# Designing a minibinder for the nucleoid-associated protein GWN91_02670

This site on the bacterial protein GWN91_02670 mixes greasy leucines and methionines with charged lysines, spread over helices and loops. An 88-residue binder must cover the nonpolar surface while leaving those charges near water or a partner.

Target: MFEKLKFLKDLKSQAGQLKEILANEEVEGLAAMGKVKVLMDGNQKVLEVNIDPELVSQRESLQMALAEAFNDAVEKVHNLMAEKLKEYGVPGGMDLPGM

Starting binder: SPSDEDSAAVASVLSRLGFSDEEARRIVRAIQEAMGGEPPEEVAEAALANPEIAELFSDDANPEDARDFYWFLALMHRVLEKEKKKNQ

All structures and binding outcomes here are computed, not measured. Each mutant is compared with the parent sequence, the best design up to that point. Substituted residues belong to the binder, and the residues they contact belong to the target.

## 1. Position 78

Arg78 grazes the target's His78. Would the binder bind better or worse after changing arginine 78 to asparagine?

Prediction: Neither; it should be similar. Asn78 packs against His78, while binder Glu55 loses its salt bridge to target Lys9. The parent stays.

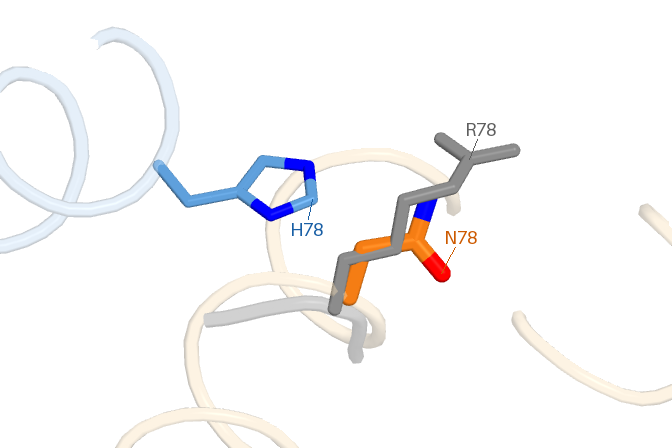
Arginine 78 to asparagine beside target His78, with the old side chain gray, the new one orange and target residues blue. Only one of the repeated predictions is pictured each time, with dashes for its possible hydrogen bonds; a bond that most other predictions lack is treated as absent in the text.

## 2. Position 83

Glu83 only brushes Ala82. Is binding preserved on changing glutamate 83 to alanine?

Prediction: No, it is greatly reduced. The mutant has no reliable modeled placement, which so faint a contact does not explain.

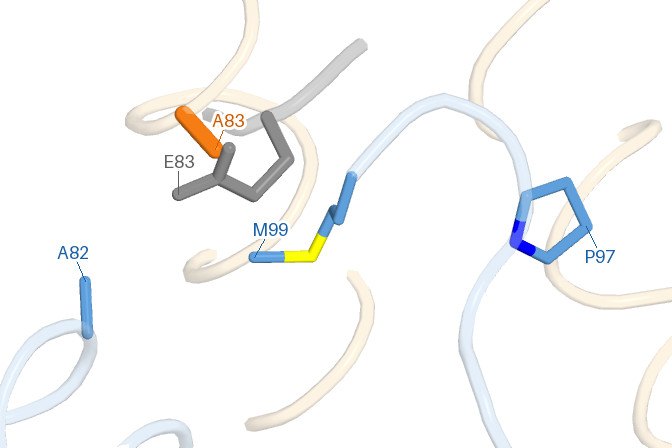
Glutamate 83 to alanine, with target Ala82, Pro97 and Met99.

## 3. Position 72

Phe72, in binder helix 5, packs against Leu11, Ala15, Leu18 and Leu85. Does phenylalanine 72 to leucine give the target a stronger partner?

Prediction: Yes, a stronger one. Leu72 keeps Leu11 and Ala15, and binder Phe69 now reaches Leu11 too. The smaller side chain may let the helix settle more comfortably. This mutant becomes the parent.

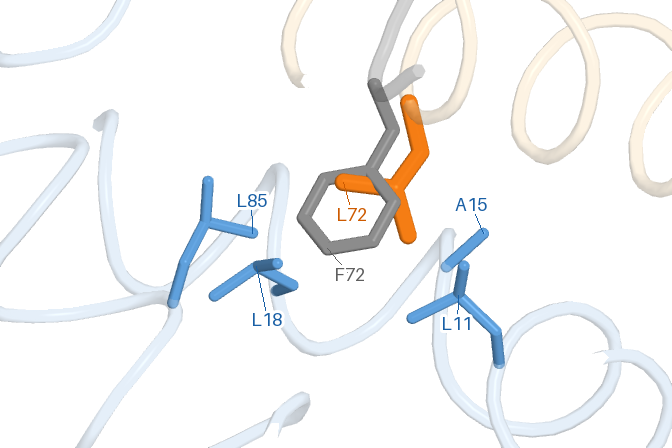
Phenylalanine 72 to leucine, with target Leu11, Ala15, Leu18 and Leu85.

## 4. Positions 16 and 19

Arg16 skims Leu96 and Met99; the loop residue Phe19 rests on Lys4, Leu5 and Leu8. Might arginine 16 to lysine plus phenylalanine 19 to tyrosine bind more poorly?

Prediction: No, binding should be similar. Lys16 skims Pro97 and Gly98, and Tyr19 keeps Lys4 and Leu8. Both changes are chemically conservative; neither is kept.

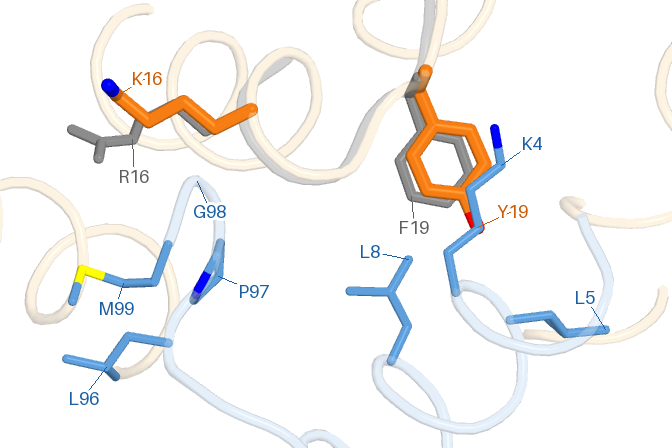
Arginine 16 to lysine and phenylalanine 19 to tyrosine, with target Lys4, Leu5, Leu8 and Leu96 through Met99.

## 5. Position 82

Lys82 forms a salt bridge with Glu75. Does lysine 82 to threonine hurt binding?

Prediction: No, it helps. Thr82 packs on His78 and Asn79, and the binder shifts, bringing helix 1 against target Met94 and Pro97. The shorter side chain perhaps permits a fit worth more than the salt bridge. This is the new parent.

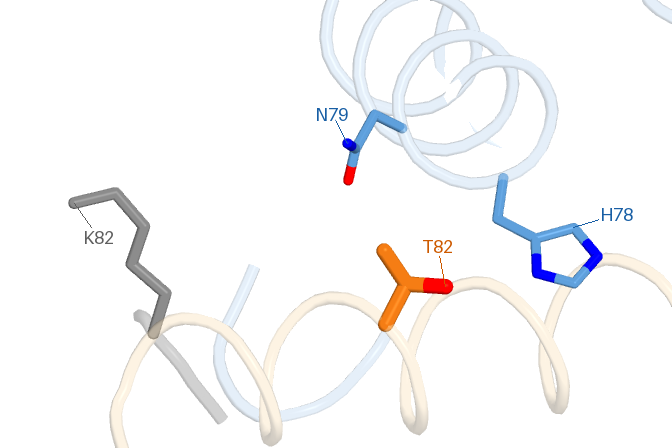
Lysine 82 to threonine near target His78 and Asn79, with the old binder laid onto the new pose.

## 6. Position 69

Phe69 sits against Phe7, Leu8 and Leu11. Should we worry about phenylalanine 69 to tyrosine?

Prediction: Yes, binding worsens sharply. Tyr69 hydrogen-bonds to the Leu8 backbone and reaches Lys12 but leaves Phe7, and binder Phe57 loses Leu8. The hydroxyl probably disturbs a snug nonpolar cluster.

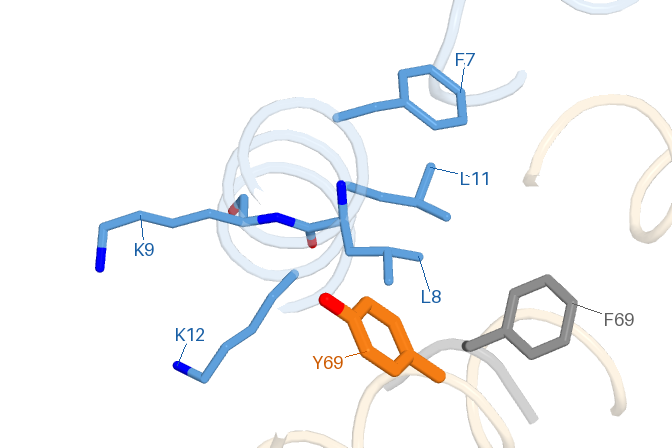
Phenylalanine 69 to tyrosine, with target Phe7, Leu8, Leu11 and Lys12.

## 7. Positions 78 and 83

Arg78 now hydrogen-bonds to His78, and Glu83 pairs with Lys86. Is binding better or worse after arginine 78 to tyrosine with glutamate 83 to aspartate?

Prediction: Much worse, with no dependable pose. Aspartate may be too short to reach Lys86, or tyrosine too bulky; the effects cannot be separated.

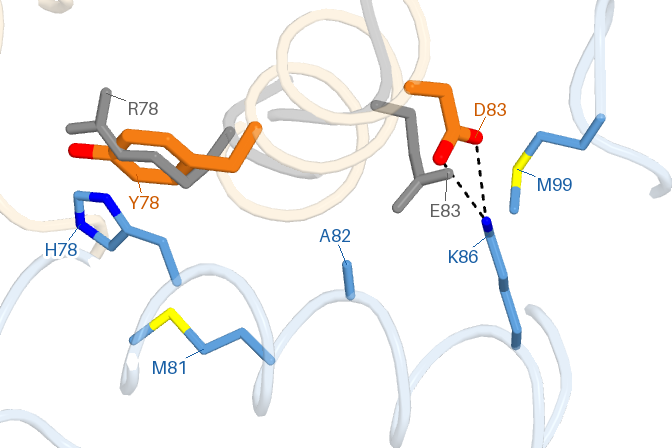
Arginine 78 to tyrosine and glutamate 83 to aspartate, with target His78, Ala82 and Lys86.

## 8. Positions 37, 65 and 84

Gly37, in a loop, makes a backbone hydrogen bond to Gln44; Asp65 touches Leu8; Lys84 has no lasting contact. Is binding preserved with glycine 37 to asparagine, aspartate 65 to glutamate and lysine 84 to leucine?

Prediction: Preserved and improved. Asn37 keeps the bond and adds packing on Val74, the longer Glu65 forms a salt bridge with Lys9, and Leu84 stays off the interface. No substitution can be credited alone, and all three enter the parent.

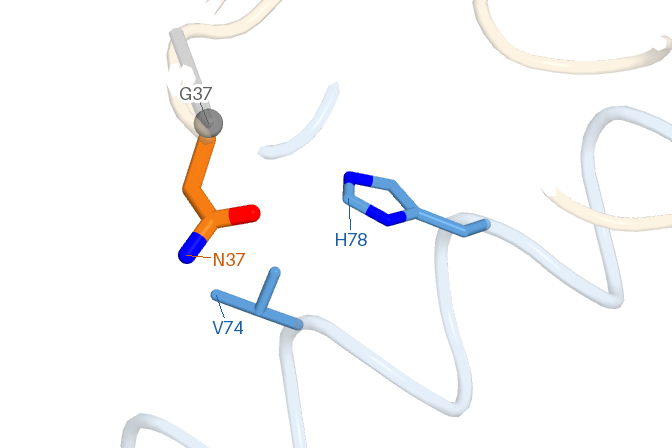
Glycine 37 to asparagine, with target Val74 and His78.

## 9. Position 64

Glu64 forms a salt bridge with Lys12. Does glutamate 64 to tyrosine make a stronger partner?

Prediction: No, a far weaker one. Tyr64 finds no steady contact, and binder Asp68 slips off Leu11. Losing the charge pair is the likely cost.

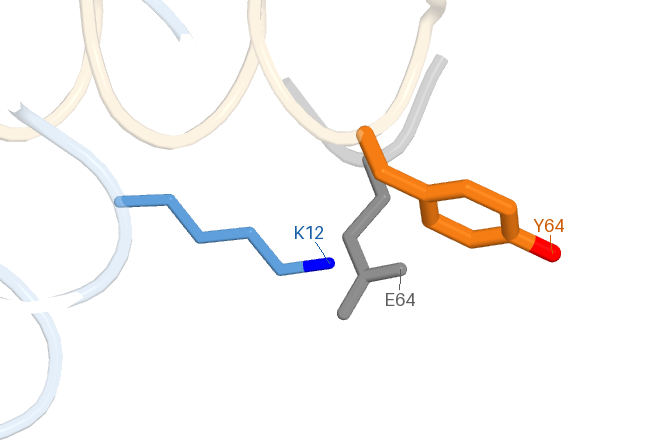
Glutamate 64 to tyrosine, with target Lys12.

## 10. Position 68

Asp68 packs on Leu11 and Ala15 and pairs with Lys19. Might aspartate 68 to proline bind more poorly?

Prediction: Yes, far poorer binding is expected, and no convincing complex emerges. Proline removes the charge and lacks a backbone amide hydrogen, so it may also distort helix 5.

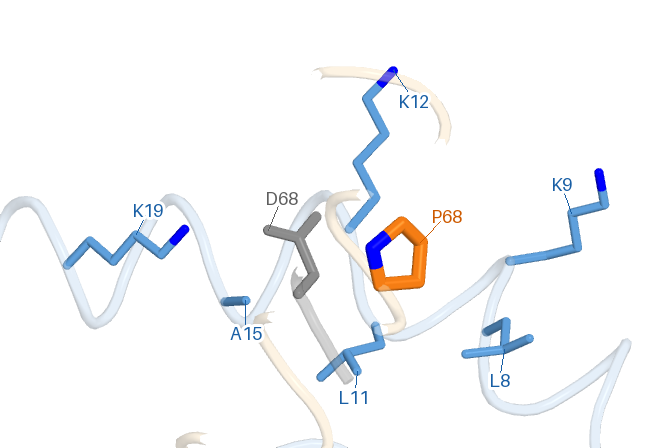
Aspartate 68 to proline, laid onto the earlier design's pose, with target Leu11, Ala15 and Lys19.

## 11. Positions 60 and 72

Asp60 grazes Leu5, while Leu72 nestles among Phe7, Leu11, Val90, Pro91 and Met94. Does aspartate 60 to serine with leucine 72 to histidine hurt binding?

Prediction: Yes, badly. Ser60 remains marginal; His72 touches Leu11, Ala15 and Pro91 but loses Phe7, Val90 and Met94. A polar ring in this greasy pocket is the likelier culprit, though it is not tested alone.

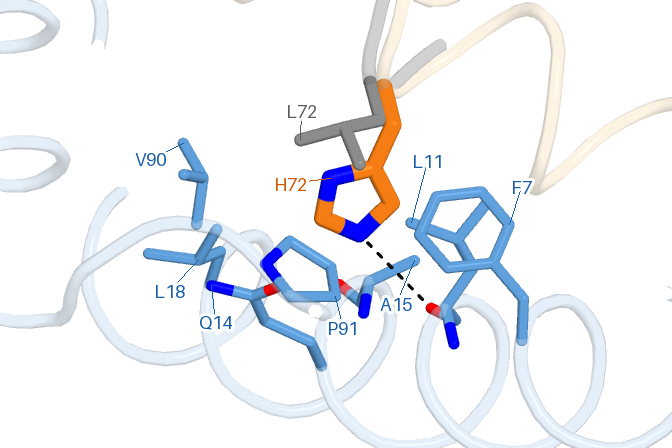
Leucine 72 to histidine, with target Phe7, Leu11, Ala15, Val90 and Pro91.

## 12. Positions 76 and 80

Met76 packs on Leu96, and Leu80 on Leu96 and Met99. Should we fear methionine 76 to leucine with leucine 80 to alanine?

Prediction: No, the pair should enhance binding. Leu76 contacts Val90, Leu96 and Met99, Ala80 merely brushes Met99, and binder Ala9 gains Leu96 and Met99. Together they may make room for the target's tail. Both join the parent.

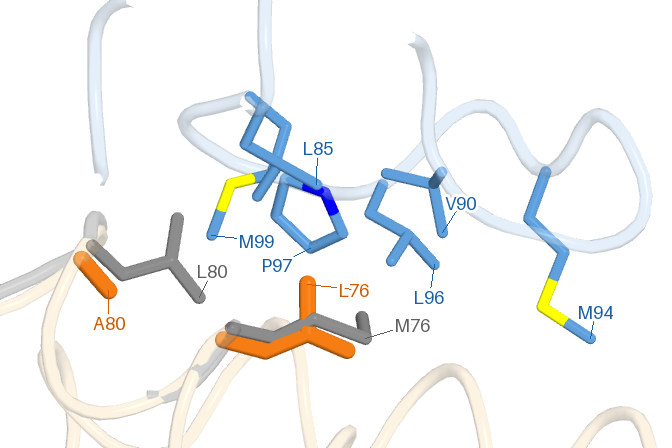
Methionine 76 to leucine and leucine 80 to alanine, with target Val90, Leu96 and Met99.

## 13. Position 13

Val13, in helix 1, packs on Met94 and Leu96. Is binding better or worse after valine 13 to glutamine?

Prediction: Worse, apparently. Gln13 hydrogen-bonds to the Asp95 backbone but gives up Leu96, and binder Ala9 loses its hold on the tail. The new bond seems not to repay the lost nonpolar packing.

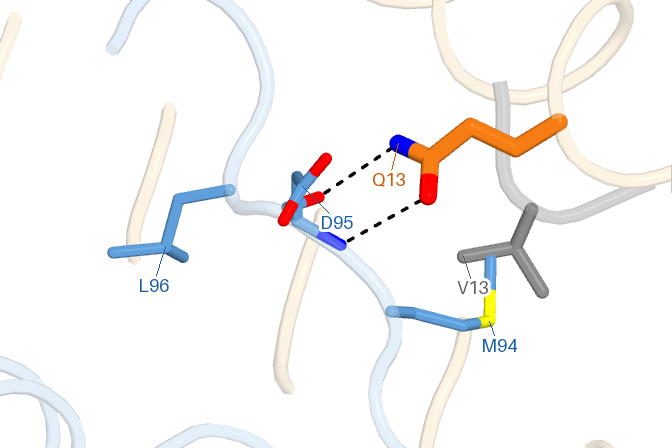
Valine 13 to glutamine, with target Met94, Asp95 and Leu96.

## 14. Position 9

Ala9 lies against Leu96 and Met99. Is binding preserved with alanine 9 to proline?

Prediction: Yes, essentially preserved. Pro9 touches the same residues, and proline is often tolerated toward the start of a helix. The parent is unchanged.

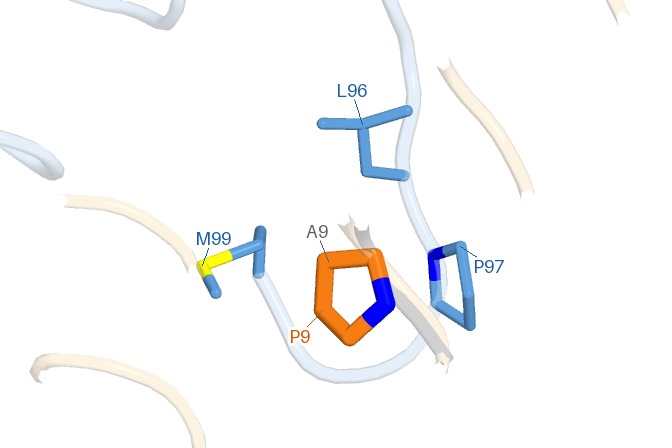
Alanine 9 to proline, with target Leu96, Pro97 and Met99.

## 15. Position 16

Arg16 now packs on Phe2 and Met94 and hydrogen-bonds to the Asp95 backbone. Does arginine 16 to isoleucine yield a stronger partner?

Prediction: No, a weaker one. Ile16 keeps only Met94. The position seems to want a long side chain with a polar tip, consistent with the earlier tolerance of lysine.

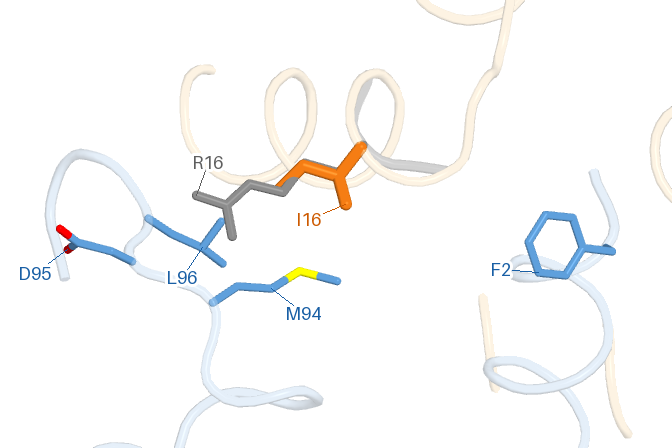
Arginine 16 to isoleucine, with target Phe2, Met94 and Asp95.

## 16. Positions 9 and 87

Ala9 contacts Leu96 and Met99, whereas Asn87 has no steady partner. Might alanine 9 to proline with asparagine 87 to glutamine bind more poorly?

Prediction: No, binding should be similar. Pro9 retains those contacts and Gln87 makes no lasting ones. Binder Glu64 loses its Lys12 salt bridge without evident cost, so that pair alone may not explain the Tyr64 result. The parent stays.

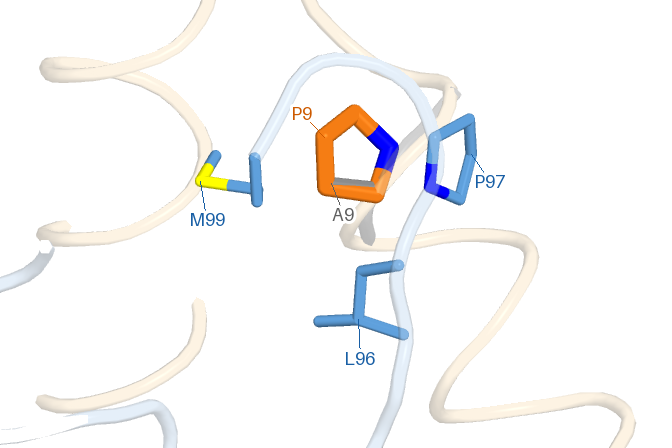
Alanine 9 to proline beside target Leu96, Pro97 and Met99.

## 17. Position 75

Leu75 packs on Leu18 and Met81. Does leucine 75 to tryptophan hurt binding?

Prediction: Yes, it hurts. Trp75 additionally reaches Leu85 and Pro91, but helix 1 loses contacts with target Leu96 and Pro97. The large ring may displace the tail.

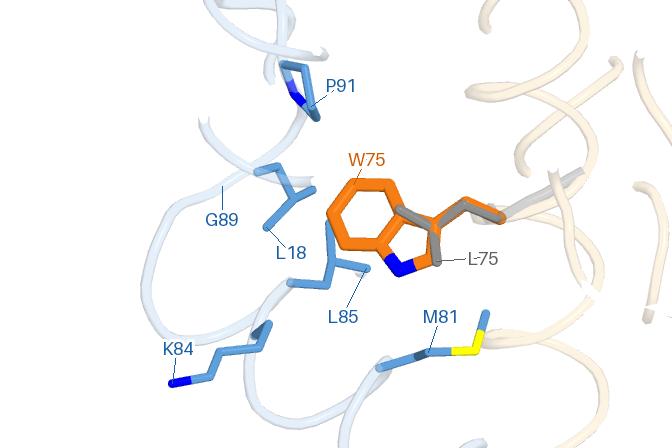
Leucine 75 to tryptophan, with target Leu18, Met81, Leu85 and Pro91.

## 18. Positions 29 and 75

Arg29, in helix 2, has no steady contact; Leu75 rests on Leu18 and Met81. Should we worry about arginine 29 to serine with leucine 75 to phenylalanine?

Prediction: Yes, binding worsens greatly, and no trustworthy pose is found. An aromatic ring may again fit poorly, but the larger tryptophan does less harm, so Ser29 may contribute.

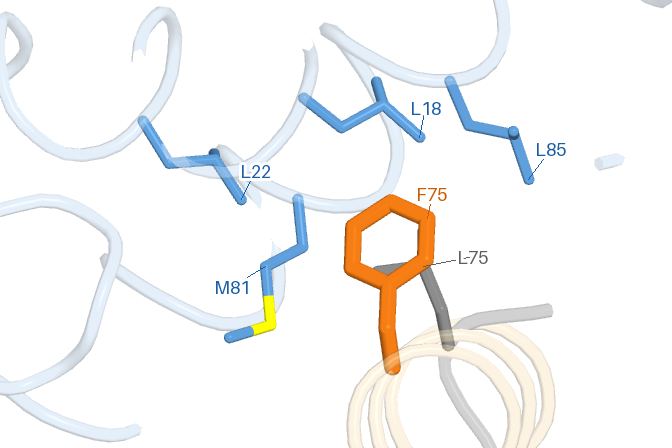
Leucine 75 to phenylalanine, with target Leu18, Leu22, Met81 and Leu85.

## What this target wants

The best design is mutant 12, carrying Asn37, Glu65, Leu72, Leu76, Ala80, Thr82 and Leu84. It is predicted to bind far better than the starting binder, with a confidently modeled interface.

Final binder: SPSDEDSAAVASVLSRLGFSDEEARRIVRAIQEAMGNEPPEEVAEAALANPEIAELFSDDANPEEARDFYWLLALLHRVAETELKKNQ

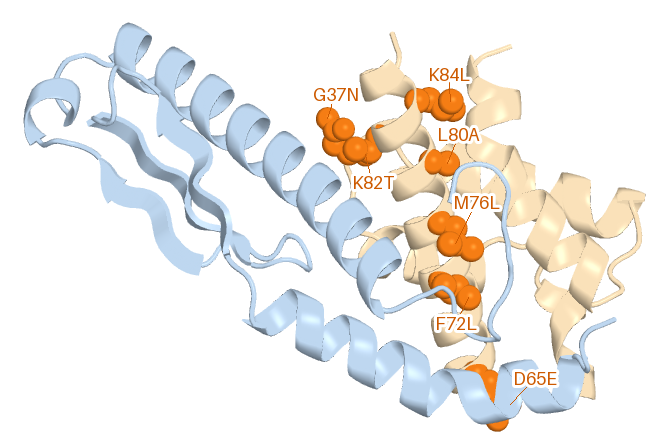
The final complex, with the target pale blue, the binder pale orange and side chains that differ from the start as orange spheres.

The predictions favor a nonpolar core on binder helix 5. Phe69 and Leu72 cover target Phe7 and Leu11, Leu75 meets Leu18 and Met81, and Val79 lies on Met81, Ala82 and Leu85. The target's tail, Met94 through Met99, is best served by compact nonpolar side chains at binder positions 9, 13, 76 and 80, with Arg16 reaching its backbone.

Around that core, the models favor keeping the binder's acids: Glu64 for target Lys12, Asp68 for Lys19 and Glu83 for Lys86. They also prefer threonine to lysine at position 82.

They disfavor polar groups at binder positions 13, 69 and probably 72, aromatic bulk at 72 and 75, and proline at 68. An added hydrogen bond or extra contact is not enough when it disturbs the packing nearby.